Scientist: What is the target, and where does the binder sit?

Colleague: It is an SH3b domain-containing protein from Streptomyces, possibly just one domain of it. The binder, a nanobody, is modelled against a site made of strands, loops and a short helix, with both acidic and aromatic side chains. All structures and outcomes here come from computation, not from measurement.

Scientist: Here is the target sequence: MITAPSAGAVTNPKCNLDEPDQTYYKIKTNNVNLRKGPATSYGSLGQLTKGTKFTYYCTKTYPTPVWWYGKVTSGAHKGVTGWVRSDYVTY

And here is the starting nanobody: EVQLVESGGGLVQPGRSLTLSCAASGFSESRGIRGWYRQAPGKQRELVAAIRRSSTYQADSVKGRFTISRDNAKNSIYLQMNSLRPEDTALYYCAAYPLGKAPDYWGQGTQVTVSS

Numbering runs sequentially along each chain, with no antibody scheme. The first round puts Y57Q and L99H into the nanobody. What happens?

Colleague: Y57 in CDR2 rests against the target's N16 and Y62, and L99 in CDR3 against its Y25, W68 and Y91. The predicted effect is strongly negative, and the variant cannot be placed reliably. Both mutations put more polar side chains against aromatic surfaces, which probably costs packing, though their shares cannot be separated. The start remains the running best.

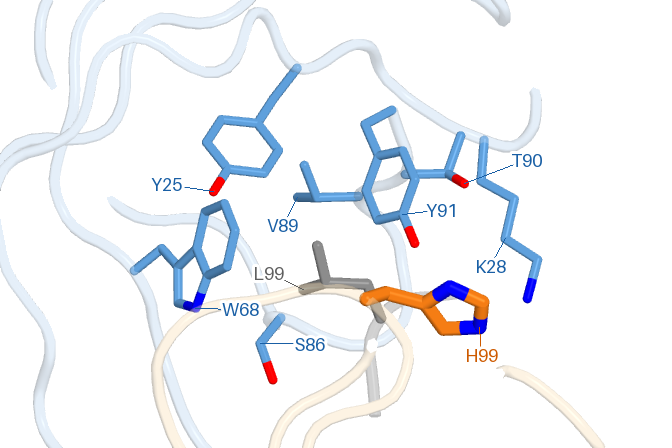
L99H is shown near target Y25, W68 and Y91, with the old side chain gray, the new one orange and target residues blue. Only one of the repeated predictions is pictured each time, with dashes for its possible hydrogen bonds; the text follows the consensus of the predictions, so the two can differ.

Scientist: What about E29R with T56V?

Colleague: E29 in CDR1 lies against target Y91, while T56 in CDR2 only grazes target L17. The calculation strongly disfavors the pair. No dependable pose emerges, and those modest contacts do not explain so large a loss.

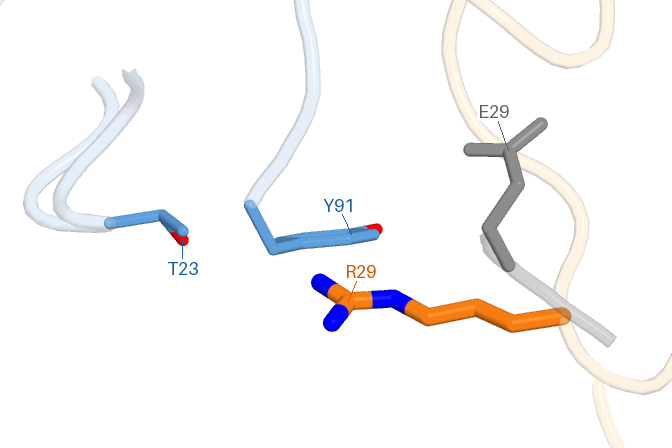
E29R is overlaid on the earlier design's pose, beside target T23 and Y91.

Scientist: How does L99F do on its own?

Colleague: The leucine sits among target Y25, W68 and Y91. Phenylalanine there has a large negative predicted effect and leaves the binding position uncertain. Being hydrophobic is evidently not enough: this aromatic patch may suit a compact, branched side chain better than a flat ring.

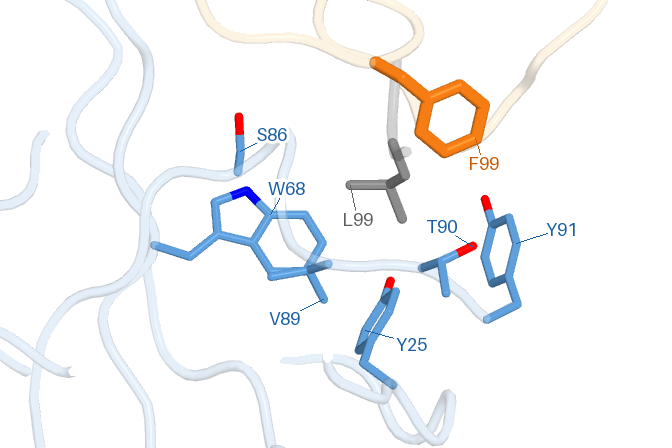
L99F appears with target residues including Y25, W68, V89 and Y91.

Scientist: The next round combines S30R and R52W. What do those positions do?

Colleague: S30 in CDR1 just brushes target Y91. R52 in CDR2 forms a salt bridge with target D21, hydrogen bonds to its Y25 and leans on its Y56. The combination is heavily disfavored, with no trustworthy placement. Tryptophan cannot replace a salt bridge, which is a plausible cause, but S30R may contribute.

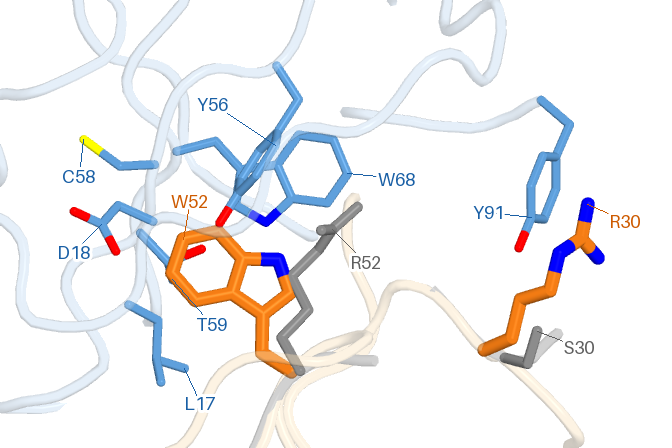
R52W and S30R are laid onto the earlier pose, near target L17, Y56, W68 and Y91.

Scientist: And S54K together with K101H?

Colleague: S54 in CDR2 hydrogen bonds to target E19 through both backbone and side chain. K101 in CDR3 hardly reaches target K28 and D87. The predicted effect is sharply negative, and no pose is credible. Lysine beside a glutamate looks attractive, but it may be too long to reproduce serine's close hydrogen bond. Neither mutation is tested alone.

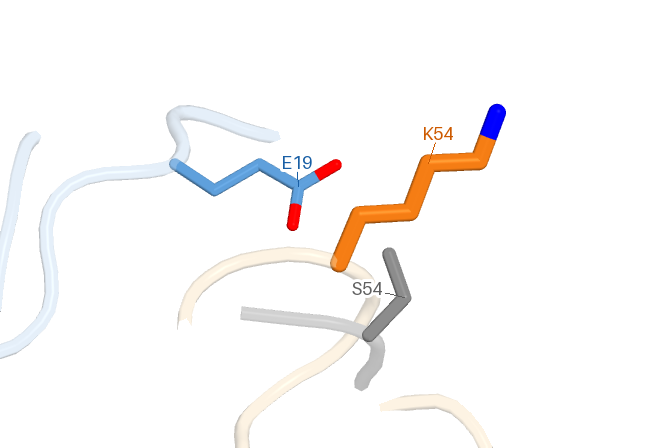
S54K is shown beside target E19.

Scientist: What does Y97N do?

Colleague: Y97 in CDR3 lies against target T64 and V66. The calculation disfavors asparagine and gives no reliable arrangement for the complex. A short polar side chain probably cannot cover the methyl groups of that threonine and valine as the ring does.

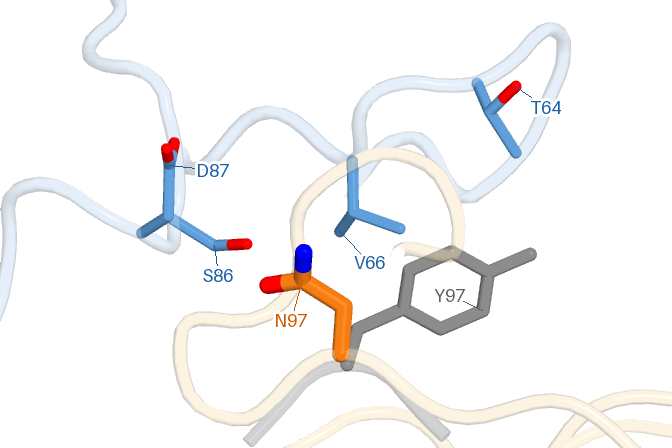
Y97N is superimposed on the earlier pose, with target T64, V66, S86 and D87.

Scientist: How about I51L?

Colleague: I51 in CDR2 makes only glancing contact with target L17. The predicted effect is strongly negative, with the pose unresolved. The contacts do not explain this; perhaps isoleucine's branching near the backbone helps shape CDR2.

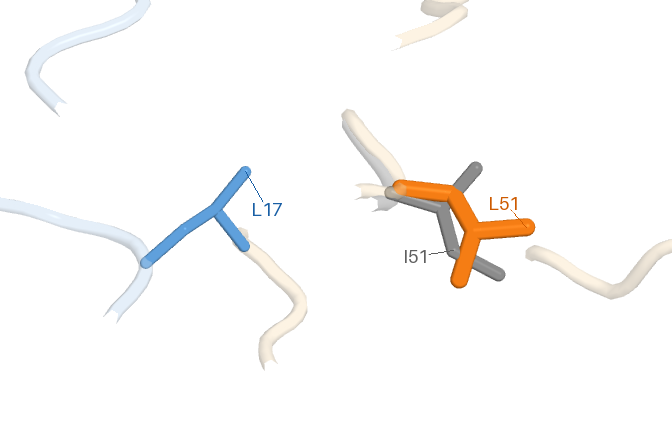
I51L is placed on the earlier pose, next to target L17.

Scientist: What happens with G100M?

Colleague: G100 in CDR3 uses its backbone to hydrogen bond with target K28 and the backbone of target V89. Methionine is disfavored. It is modelled in a different spot, against target Y56 and W68, with a backbone hydrogen bond to W68. Binder R31 and K101 gain hydrogen bonds, but Y37 and R52 lose theirs to target T61 and Y25, and K101 approaches the like-charged target K28. The added bulk seems to force a less suitable arrangement.

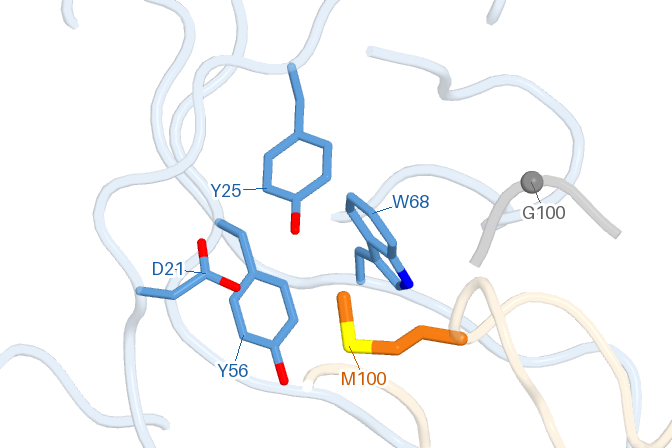
G100M is shown with the old binder laid onto the new pose, near target D21, Y25, Y56 and W68.

Scientist: And E29K by itself?

Colleague: The glutamate's contact is with target Y91. Lysine is strongly disfavored by the calculation, and the nanobody has no convincing placement. Together with the E29R round, this suggests that positive charge is unwelcome here, although touching a tyrosine does not explain why.

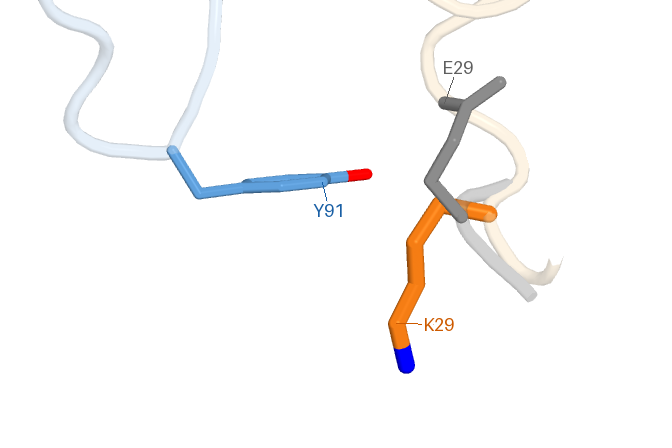
E29K is overlaid on the earlier pose beside target Y91.

Scientist: The next round is G100H. How does it compare?

Colleague: The running best is still the start, where G100 bonds to target K28 and V89. The predicted effect is negative. Histidine keeps the backbone bond to K28 and touches target T90, while binder D104 settles against target T64. The backbone pairing with V89 disappears, however, and may be worth more than the added packing.

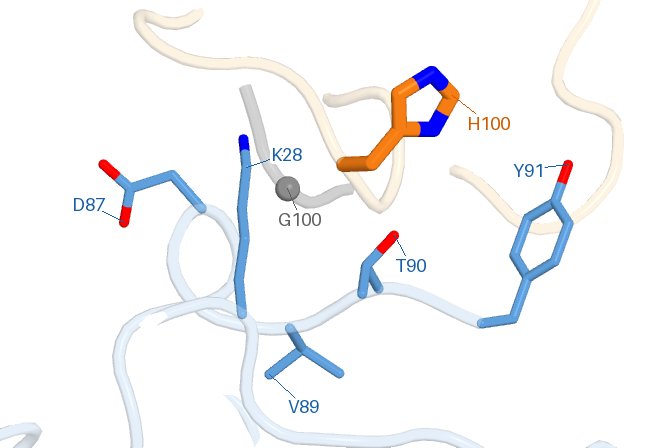
G100H appears with target K28, D87, V89, T90 and Y91.

Scientist: What about I33L with D104E?

Colleague: I33 in CDR1 contacts target L17, T59 and T61, and D104 in CDR3 skims target T64. The predicted effect is strongly positive, and this becomes the running best. L33 lies against target T61 and V66, and E104 hydrogen bonds to T64. Elsewhere, binder R31 takes over from R52 in bonding to target Y25, R53 gains a backbone bond to target E19, and S55 meets target L17. Leucine's shape and glutamate's longer reach may seat the nanobody better, but neither can be credited alone.

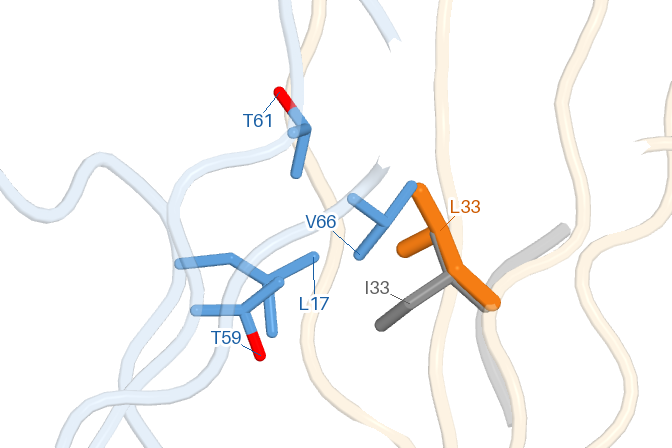
I33L is shown among target L17, T59, T61 and V66.

Scientist: On that background, what do Y97V and L99F do?

Colleague: Y97 covers target T64 and V66, while L99 now touches target Y25, W68, S86 and Y91. The calculation heavily disfavors the pair. V97 keeps only V66. F99 gives up S86 and spreads onto target V89 and T90, and binder E29, A50 and R52 each lose some packing, despite gains elsewhere. Valine may be too small and phenylalanine too bulky, consistent with the earlier rounds at these positions.

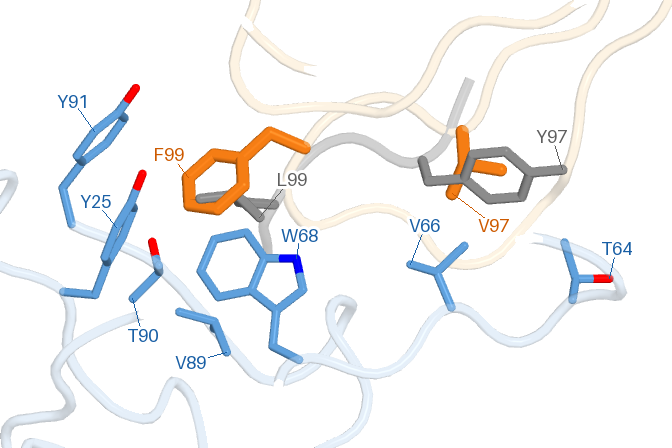
L99F and Y97V appear with target Y25, T64, V66, W68 and Y91.

Scientist: How does R52K with E104V fare?

Colleague: In the running best, R52 forms salt bridges with target E19 and D21, contacts its Y56 and W68, and hydrogen bonds to Y56. E104 bonds to target T64. The predicted effect is about neutral, so neither mutation is kept. K52 retains both salt bridges and the aromatic contacts, and V104 rests against T64. Binder R53 loses its salt bridge to D21 as R31 gains one. A long, positive side chain may be the main need at 52, and the E104 hydrogen bond looks replaceable, though opposing effects could cancel.

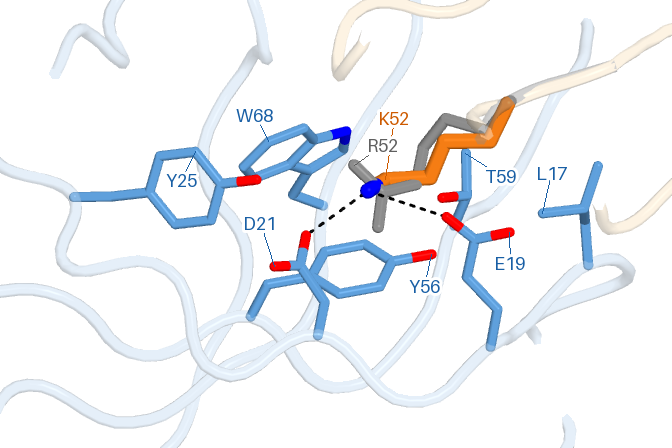
R52K is shown with target residues including E19, D21, Y56 and W68.

Scientist: What about S55G?

Colleague: S55 in CDR2 touches target L17 and E19, bonding to E19 through both side chain and backbone. Glycine is favored by the calculation and joins I33L and D104E in the running best. G55 keeps only the backbone bond to E19, so the contacts do not explain the gain. Glycine's flexibility may let the loop turn with less strain.

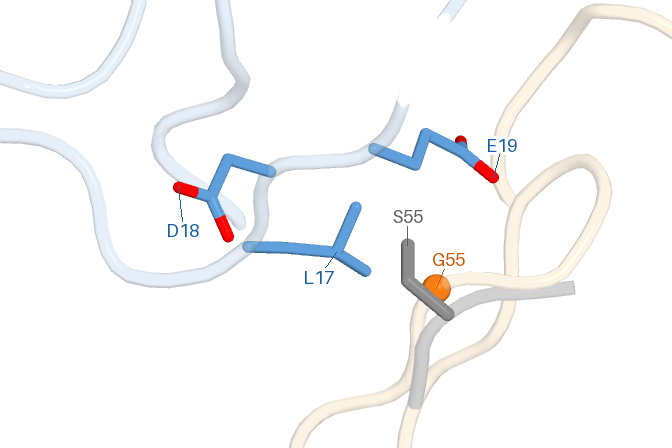
S55G is shown beside target L17, D18 and E19.

Scientist: And P98L?

Colleague: P98 in CDR3 has only marginal contact with target D87. Leucine brings a large negative predicted effect and no dependable pose. Proline's rigid ring may hold the loop so that its neighbours, Y97 and L99, meet the target properly.

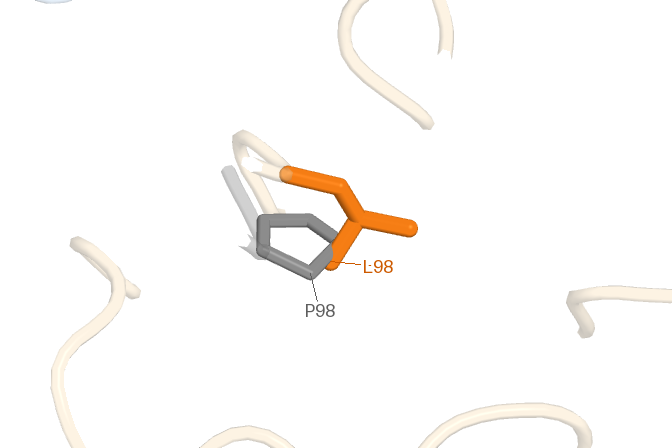
P98L is laid onto the earlier pose, with no target residue close enough to draw.

Scientist: What happens when A50W accompanies R52M?

Colleague: A50 in CDR2 sits against target T61. R52 pairs with the target's E19 and D21, hydrogen bonds to its Y25 and Y56, and touches its L17 and W68. This round is strongly disfavored, and the complex cannot be modelled with confidence. Methionine lacks the charge that arginine and lysine share, and tryptophan may crowd T61. Either could be responsible.

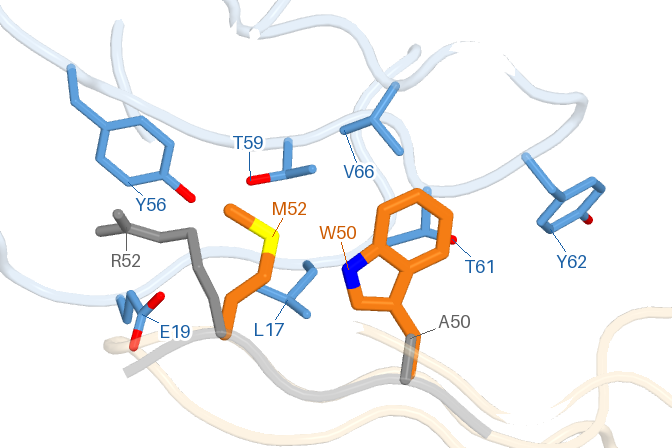
R52M and A50W are overlaid on the earlier pose, near target E19, Y56, T61 and Y62.

Scientist: How about R53Y with G100A?

Colleague: R53 in CDR2 forms a salt bridge with target D21 and hydrogen bonds to its E19 and P20. The G100 backbone bonds to target K28, D87 and V89. The prediction is essentially unchanged, and the running best stays. Y53 keeps only the backbone bond to E19, while binder R31 picks up a salt bridge to D21, perhaps compensating, and E29 bonds to target Y91. A100 preserves glycine's backbone bonds and touches K28 and target T90, suggesting room for a methyl group.

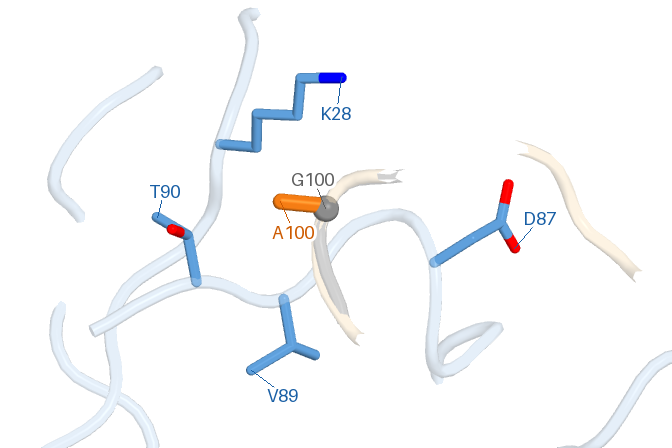
G100A appears with target K28, D87, V89 and T90.

Scientist: Which design is best overall?

Colleague: The one carrying I33L, S55G and D104E. It is strongly favored over the start, and its interface is predicted with confidence. Its sequence is: EVQLVESGGGLVQPGRSLTLSCAASGFSESRGLRGWYRQAPGKQRELVAAIRRSGTYQADSVKGRFTISRDNAKNSIYLQMNSLRPEDTALYYCAAYPLGKAPEYWGQGTQVTVSS

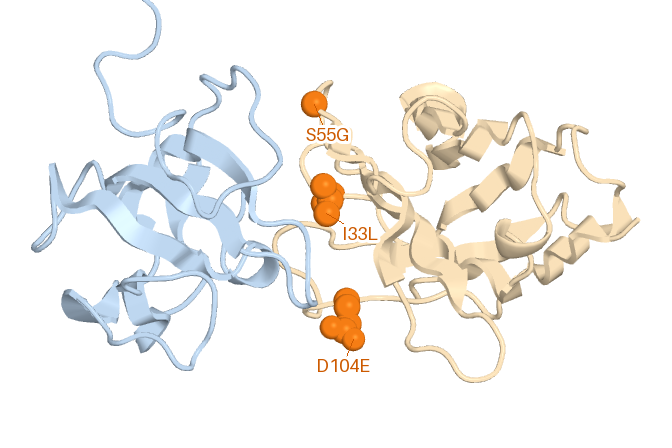
The whole final complex has the target in pale blue and the binder in pale orange, with side chains that differ from the start as orange spheres.

Scientist: So what does this target want from a binder?

Colleague: At the target's acidic E19 and D21, the predictions favor a long, positive side chain at binder position 52, with the backbone of 53 to 55 and the S54 hydroxyl bonding to E19. Glycine is preferred to serine at 55, while the charge at 53 appears less essential.

For packing, they favor leucine at binder 99 against target Y25 and W68, and tyrosine at 97 over target T64 and V66. Binder L33 and E104 are favored as a pair along the target's T61 to V66 loop, where Y57 also meets target Y62. Binder position 100 should stay small, so that its backbone can bond to target K28, D87 and V89.

The predictions argue against rings at binder 99, bulk at 100, short side chains at 97, positive charge at 29 and probably an uncharged residue at 52. They also favor keeping I51 and P98, which scarcely meet the target but may shape the loops that do.